The target is a DUF4352 domain-containing protein from Peribacillus, and the sequence used here may be just one domain of it. The site spans short helices and loops, with neighbouring strands at its edge, and mixes aromatic side chains with acidic ones.

Target sequence: MNETLNVGLIEVNIKEMKVMHATPDYSMIDFFHGYTHDEDFDIVKVNVEIKNNSDKKIKFSPVAFLETDRGEHLTWEDEIYLEELTGEIEGNSSKSGNIGFILNDGNIKGISVMSSDAVNDEGKVLAKGKSAEVAF

The binder is a 118-residue nanobody, numbered sequentially rather than by an antibody scheme.

Starting design: QVQLQESGGGLVQPGGSLRLSCIASGRTSSIFLMGWFRQVPGKERTFVSGIAGKKDSPYYVNSVKGRFTISRDRAKNTVYLQMNSLKPEDTAVYYCAAAVSVDEDPYWGQGTQVTVSS

This is the structural model for those sequences.
């Protein structure tokens, strides 16, 4: 599916949402202890593309908050992928990658995401953040 | 497609130190977890230490806690394992691992030999 948010001249395209179920074998359980002590866990993964259609460097987070239809509320601090999608994006450039979260209840039908504001390098808010619902 | 290359292994006396490095290349943007495992001949490869999340949250098997320190240089896509107070039982081939999906096998490096011997 494709969902598009426009935060001023920042365009966020949500390309894919996927829930994955993990049951690591015994030899791998300790590897995941940085994220969870559960032997079984679920991950939501969201693939995004971010385009800065301005000619200025902008500070932006595509997912500042995420909420599932099961009531879990997650923030950018809970994100597990190391793709540096939050932060500065150069003028007339794009980034793409994965945003992911471990879920307590992976039996979800959708998520609600909210971006940050788009902010210039002087701290001025150029556009208010937007939210979107993403479903199967 | 992630490639991992370890370095820094060698021969050291008990009580000595080594620093292992693991450089990741390829599609590193999909990595959500990195860590170190070790393997003694005739035994299964076992977990040593991992580093997770945006806060670089480290974690360790009990036998190395307090002696080993995992860290990451995000700009270089490199994970380090500082190994202090080495003991003969730390002798093993050390492997770097990177996870990109929980439902797929992790990527592995080729390994680097650490030998602790008087």
């Amino acid at each position: 599916m494709n969902e598009t948010l426009n935060v001023g001249l920042i365009e966020v395209n949500i390309k894919e949402m996927k829930v994955m179920h993990a049951t690591p074998d015994y030899s791998m359980i300790d590897f995941f202890h940085g994220y969870t002590h559960d032997e079984d866990f679920d991950i939501v993964k969201v693939n995004v593309e971010i385009k800065n259609n301005s000619d200025k460097k902008i500070k932006f987070s595509p997912v500042a908050f995420l909420e599932t239809d099961r009531g879990e509320h997650l923030t950018w601090e809970d994100e597990i992928y190391l793709e540096e999608l939050t932060g500065e994006i150069e003028g007339n450039s794009s980034k793409s990658g994965n945003i992911g979260f471990i879920l307590n209840d992976g039996n979800i039908k959708g998520i609600s995401v909210m971006s940050s504001d788009a902010v210039n390098d002087e701290g001025k808010v150029l556009a208010k953040g937007k939210s979107a619902e993403v479903a199967f | 497609q992630v490639q991992l290359q370890e370095s820094g292994g060698g021969l050291v006396q008990p009580g000595g130190s080594l620093r292992l490095s693991c450089i990741a290349s390829g599609r590193t943007s999909s990595i959500f977890l990195m860590g170190w495992f070790r393997q003694v001949p005739g035994k299964e490869r076992t977990f040593v230490s991992g580093i997770a999340g945006k806060k670089d949250s480290p974690y360790y098997v009990n036998s190395v806690k307090g002696r080993f320190t995992i860290s990451r240089d995000r700009a270089k896509n490199t994970v380090y394992l500082q190994m202090n107070s080495l003991k003969p039982e730390d002798t093993a081939v050390y492997y770097c691992a990177a996870a990109v999906s929980v439902d797929e096998d992790p990527y592995w490096g080729q390994g680097t030999q650490v030998t602790v011997s008087s």

All structures and outcomes here are computed predictions, so real binding may differ.

## Variant 1: Ser29Gly and Leu33Tyr

In the binder's CDR1, Ser29 hydrogen-bonded to target Glu83, while Leu33 sat against target Phe31, Phe32 and Tyr35. Replacing both was expected to reduce affinity sharply. No reliable binding pose emerged. Tyrosine may have crowded the aromatic cluster, though glycine also removed a hydrogen bond.

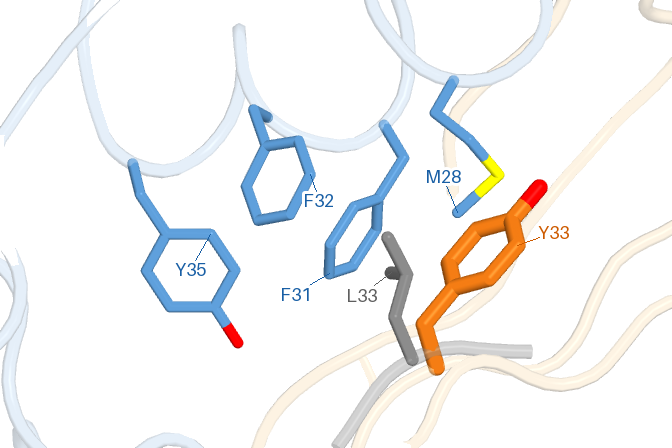
Leu33Tyr near target Phe31, Phe32 and Tyr35, with the old side chain gray, the new one orange and target residues blue. Here and below, any dashes link polar atoms that lie close in one sampled model; the description keeps to bonds found in a majority of the models.

## Variant 2: Phe32Arg

The binder's own Phe32 packed against target Phe32, Tyr35, Ile80 and Tyr81, and its backbone hydrogen-bonded to Tyr35. Arginine here was expected to reduce affinity. The complex became uncertain, probably because a flexible, charged side chain is a poor substitute for a ring among hydrophobic neighbours.

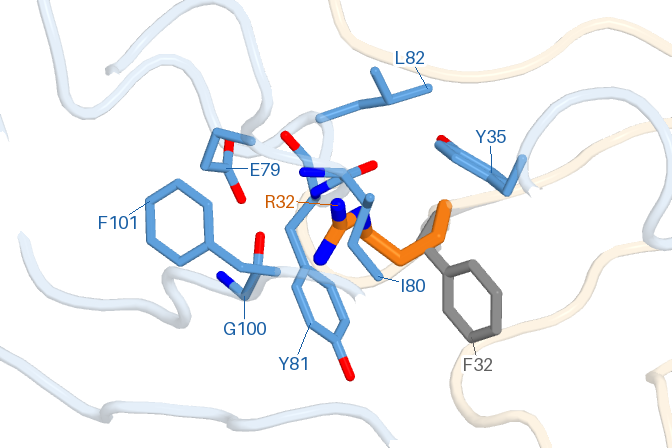
Phe32Arg, laid onto the earlier pose, near target Tyr35, Ile80 and Tyr81.

## Variant 3: Ala99Ser

Ala99, in the binder's CDR3, rested on target Phe31. With serine, expected affinity was essentially unchanged, and the starting design stayed in place. Serine only grazed target Phe31 and Phe32, suggesting that a small hydroxyl fitted but had little to offer the rings.

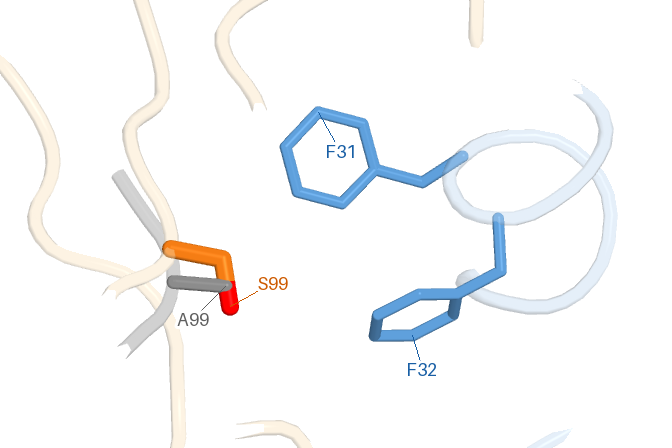
Ala99Ser beside target Phe31 and Phe32.

## Variant 4: Phe32Leu and Ala99Arg

This pair changed binder Phe32, which lay among target Phe32, Tyr35, Ile80 and Tyr81, and binder Ala99, which touched target Phe31. A large reduction in affinity was expected. The binder had no dependable placement. Losing a ring and pushing a charge into the aromatic patch could each have contributed.

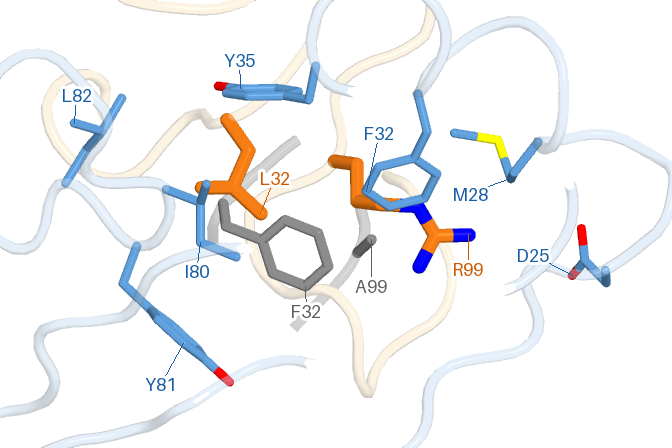
Phe32Leu and Ala99Arg near target Met28, Phe32, Tyr35 and Ile80.

## Variant 5: Gly35Asp and Ala52Val

Binder Gly35 just reached target Phe31, and Ala52 in CDR2 lay against target Gly34 and Tyr35. Together, the edits were expected to reduce affinity greatly. The pose was unresolved. Aspartate may have buried a charge, or valine's branch may have fitted badly against the target loop.

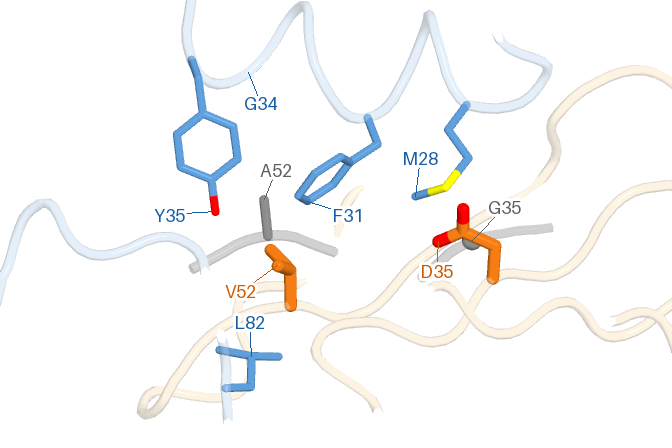
Gly35Asp and Ala52Val near target Phe31, Gly34 and Tyr35.

## Variant 6: Ser29Lys and Ala52Ile

Here the binder traded Ser29, hydrogen-bonded to target Glu83, and Ala52, packed on target Gly34 and Tyr35. Expected affinity fell, and no clear pose formed. Isoleucine, like valine, branches close to the backbone and may suit position 52 poorly, but neither was tested alone.

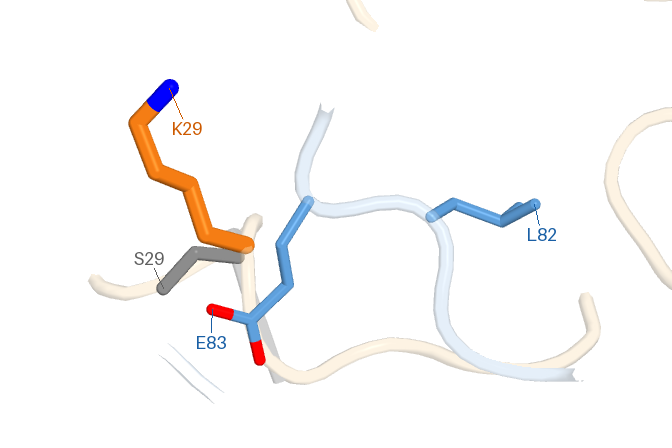
Ser29Lys, laid onto the earlier pose, near target Leu82 and Glu83.

## Variant 7: Tyr59Arg and Asp103Glu

Binder Tyr59 hydrogen-bonded to the backbone of target Phe31 and packed against Phe31, His33 and Gly34. Binder Asp103 brushed target Met20. The combination was expected to reduce affinity. It gave no trustworthy pose, perhaps because arginine could not reproduce tyrosine's flat ring and well-placed hydroxyl.

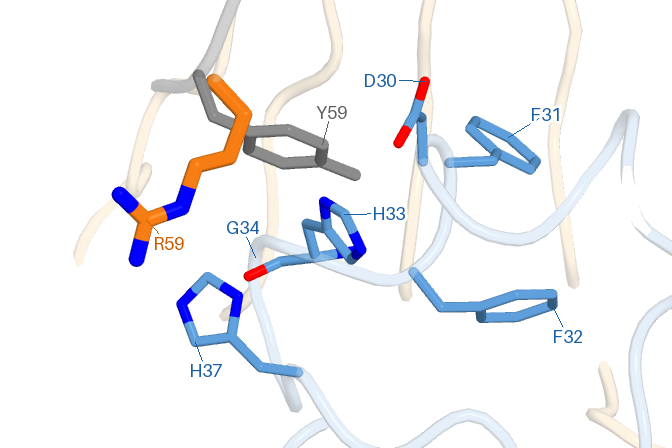
Tyr59Arg, laid onto the earlier pose, near target Phe31, His33 and Gly34.

## Variant 8: Asp103Glu

Binder Asp103, with its faint contact to target Met20, was now changed alone. This was expected to enhance affinity, and the variant became the best design so far. Glu103 packed against Met20, plausibly because its extra methylene added reach. Binder Trp108 also met target Met28, while binder Ala99 eased off target Phe31. The result points to Tyr59Arg as the harmful edit in variant 7.

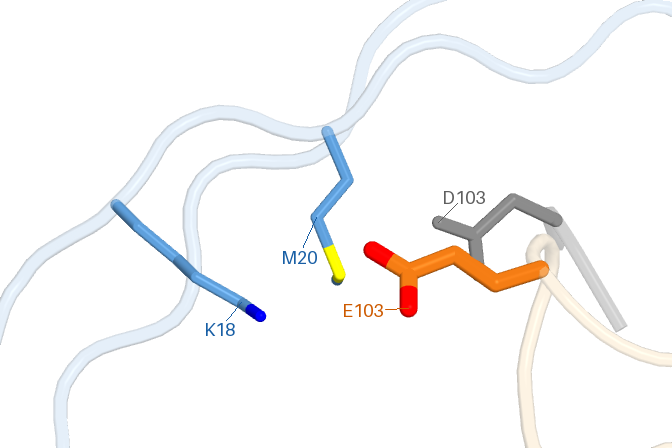
Asp103Glu near target Lys18 and Met20.

## Variant 9: Lys54Asp and Pro106Leu

Binder Lys54 formed a salt bridge with target Glu79, and binder Pro106 packed on target Met28 and Phe31. These edits were expected to reduce affinity severely. No convincing complex remained. Aspartate facing glutamate likely turned attraction into repulsion, and losing proline may also have loosened CDR3.

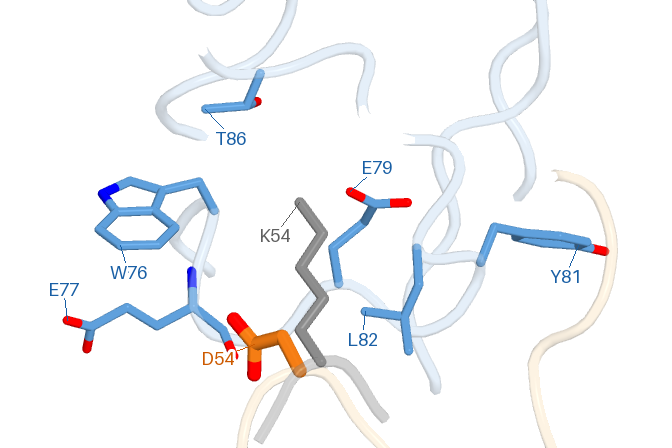
Lys54Asp near target Trp76, Glu77 and Glu79.

## Variant 10: Ser30Tyr and Ala97Tyr

Binder Ser30 had no consistent target contact, whereas binder Ala97 sat against target Phe31. Expected affinity dropped steeply with the two tyrosines. The pose was too uncertain to read, but a ring at position 97 may have taken space that the target's Phe31 needed.

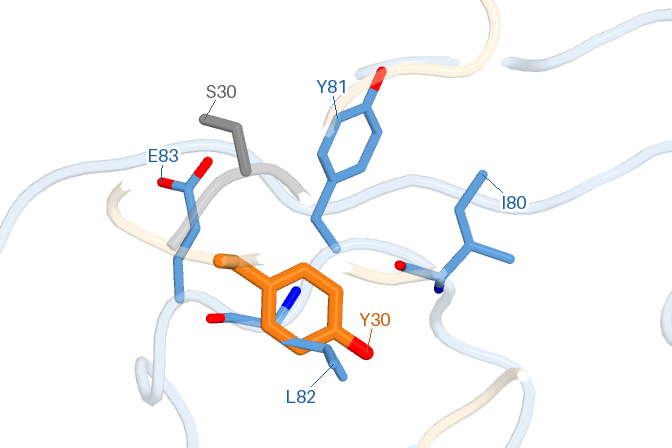
Ser30Tyr, laid onto the earlier pose, near target Tyr81, Leu82 and Glu83.

## Variant 11: Ser29Leu

In the best design so far, binder Ser29 only skimmed target Leu82. Leucine left expected affinity about the same and was not kept. It lightly touched target Leu82, Glu83 and Glu84. Binder Phe32 gained packing on target Tyr81 and binder Ala99 on target Phe31, while binder Lys55 lost its salt bridge to target Glu77. These shifts may have cancelled out.

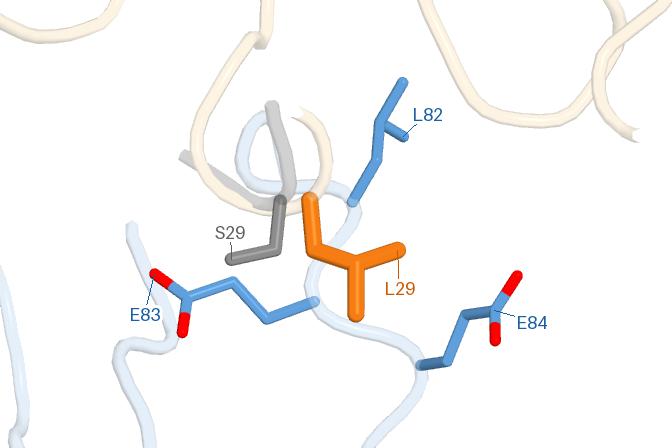
Ser29Leu beside target Leu82, Glu83 and Glu84.

## Variant 12: Ser30Thr and Lys54Arg

Binder Ser30 still lacked a steady partner, and binder Lys54 paired with target Glu79. These edits were expected to enhance affinity, and both were carried forward. Arg54 kept the salt bridge and packed against target Trp76, while Thr30 grazed target Leu82. Binder Ser101 and Val102 gained packing on target Tyr81 and Phe32, respectively. Arginine's flat, charged tip may suit a spot offering both an acid and a ring, although its share was not isolated.

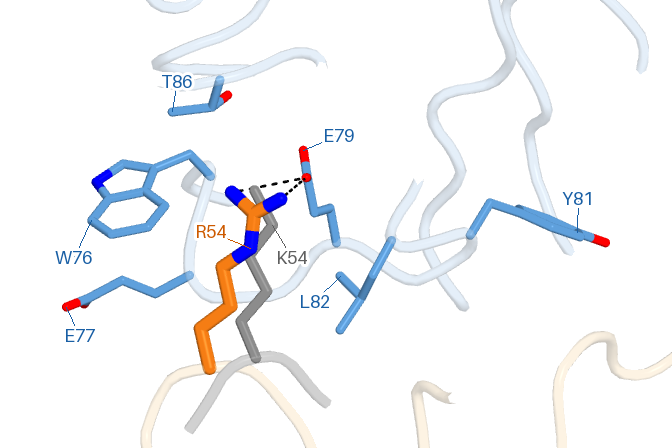
Lys54Arg near target Trp76, Glu77 and Glu79.

## Variant 13: Ile31Glu

Binder Ile31 made only a glancing contact with target Leu82. Glutamate was expected to reduce affinity. It touched Leu82 just as lightly, so the contacts do not explain the loss. Adding negative charge near an acidic surface is one possible cause.

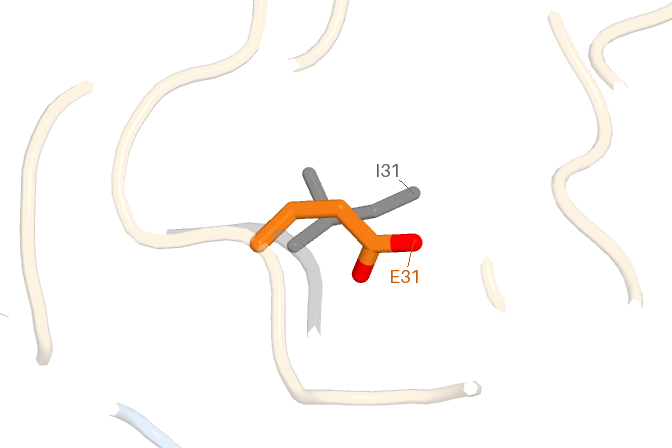
Ile31Glu, with no target residue close enough to be drawn.

## Variant 14: Ala97Gly and Ala98Trp

Binder Ala97 packed on target Phe31, which binder Ala98 scarcely reached. Changing both was expected to reduce affinity by a wide margin. Neither new residue did more than brush Phe31, and packing was lost from binder Ser29, Phe32 and Ser101 to target Glu84, Tyr35 and Tyr81, respectively. Glycine removed a contacting methyl group, and tryptophan may have disturbed the surrounding loops.

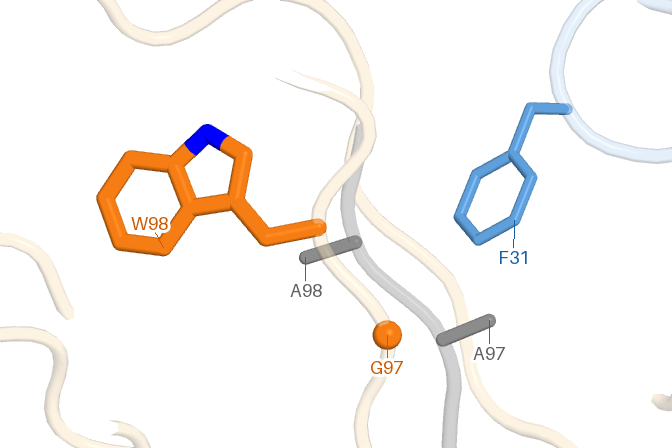
Ala97Gly and Ala98Trp beside target Phe31.

## Variant 15: Gly35Met and Tyr59Asn

Binder Gly35 lay at the edge of target Phe31, while binder Tyr59 bonded to that residue's backbone and packed on Phe31, His33 and Gly34. A steep reduction in affinity was expected. No settled pose was found. Asparagine was probably too short to stand in for tyrosine, and methionine may have crowded Phe31.

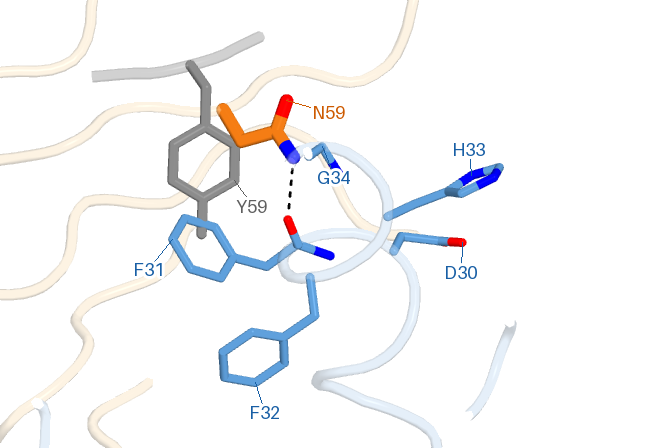
Tyr59Asn near target Phe31, His33 and Gly34.

## Variant 16: Ser29Gln and Tyr59Lys

Binder Ser29 now rested on target Glu84, and binder Tyr59 held target Phe31, His33 and Gly34. The pair was expected to reduce affinity. Gln29 added a hydrogen bond to Glu84, but Lys59 kept only the His33 packing, and binder Ser101 left target Tyr81. The loss of tyrosine's ring and backbone hydrogen bond probably outweighed the gain.

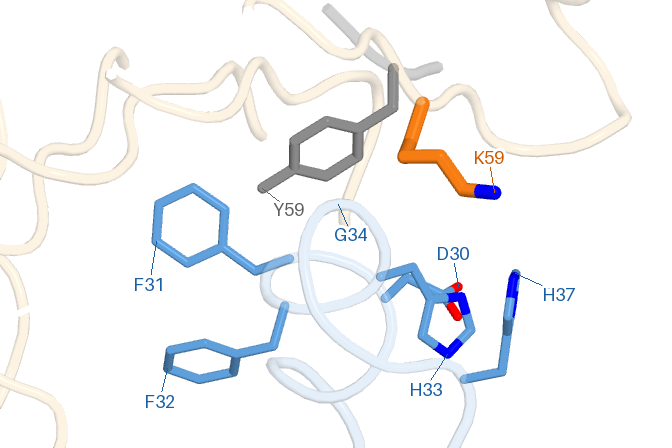
Tyr59Lys near target Phe31, His33 and Gly34.

## Variant 17: Ala52Pro and Ala99Leu

Binder Ala52 lay against target Gly34 and Tyr35, while binder Ala99 was hardly touching target Phe31. These edits were expected to enhance affinity greatly, giving a new best design so far. Leu99 packed on target Phe31 and Phe32, and Pro52 on target Tyr35. Binder Gly53 lost its backbone hydrogen bond to Tyr35, and binder Ser101 and Trp108 lost their packing on target Tyr81 and Met28.

Leucine plausibly filled a hydrophobic gap that serine was too small for and arginine too polar for. Proline's compact ring may have fitted where branched side chains did not. Neither edit was tested alone.

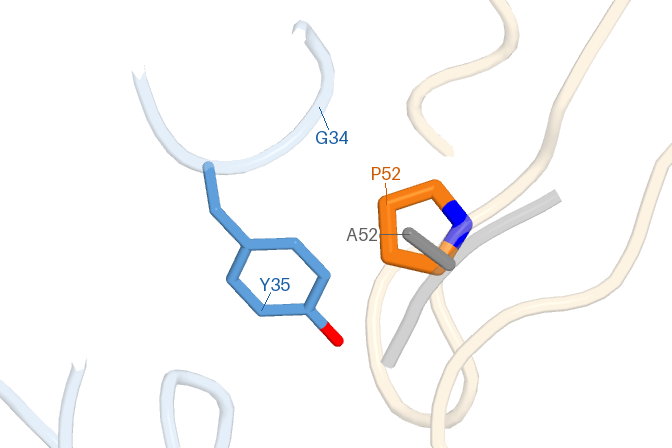
Ala52Pro beside target Gly34 and Tyr35.

## Variant 18: Leu33Asp and Tyr59Leu

Binder Leu33 nestled among target Phe31, Phe32 and Tyr35, and binder Tyr59 retained its hydrogen bond and packing around target Phe31. Replacing them was expected to reduce affinity drastically. The binder could not be placed reliably. Aspartate likely put a charge among the rings, while leucine had no hydroxyl to offer the target backbone.

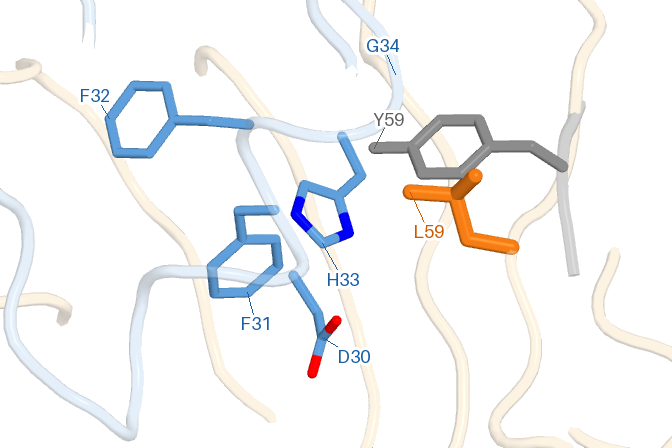
Tyr59Leu near target Phe31, His33 and Gly34.

## What this target wants from a binder

The best design overall was variant 17, carrying Ser30Thr, Ala52Pro, Lys54Arg, Ala99Leu and Asp103Glu. Its interface was confidently modelled, and its expected affinity was far above that of the starting design.

Final design: QVQLQESGGGLVQPGGSLRLSCIASGRTSTIFLMGWFRQVPGKERTFVSGIPGRKDSPYYVNSVKGRFTISRDRAKNTVYLQMNSLKPEDTAVYYCAALVSVEEDPYWGQGTQVTVSS

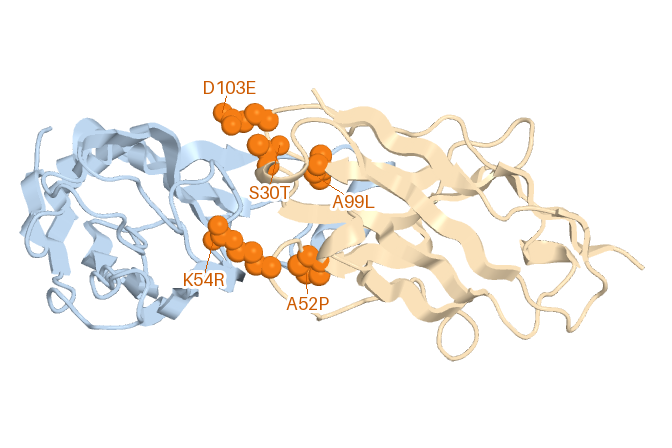
The final complex, with the target pale blue, the binder pale orange and side chains that differ from the start as orange spheres.

Above all, the predictions favor hydrophobic cover for the target's Met28, Phe31, Phe32 and Tyr35. The binder supplied it through Phe32 and Leu33 in CDR1, Pro52 in CDR2, framework Phe37 and Phe47, and Ala97, Leu99, Val102 and Pro106 in CDR3. Tyrosine was favored at binder position 59, where it combined ring packing with a hydrogen bond to the target backbone. Every variant that replaced it had lower expected affinity.

Around that core, the predictions favor complementary charges. In the final design, binder Arg54 paired with target Glu79 and packed on Trp76, and binder Lys55 paired with target Asp78. Binder Glu103 packed on target Met20, formed a salt bridge with Lys45 and hydrogen-bonded to Tyr81. Binder position 29 was more forgiving, accepting serine or leucine.

The predictions disfavor arginine at binder position 32 and glutamate at 31. With less certainty, since these edits came in pairs, they also argue against charges at binder positions 33, 35 and 99, an acid at 54, valine or isoleucine at 52, and bulky side chains at 35, 97 and 98.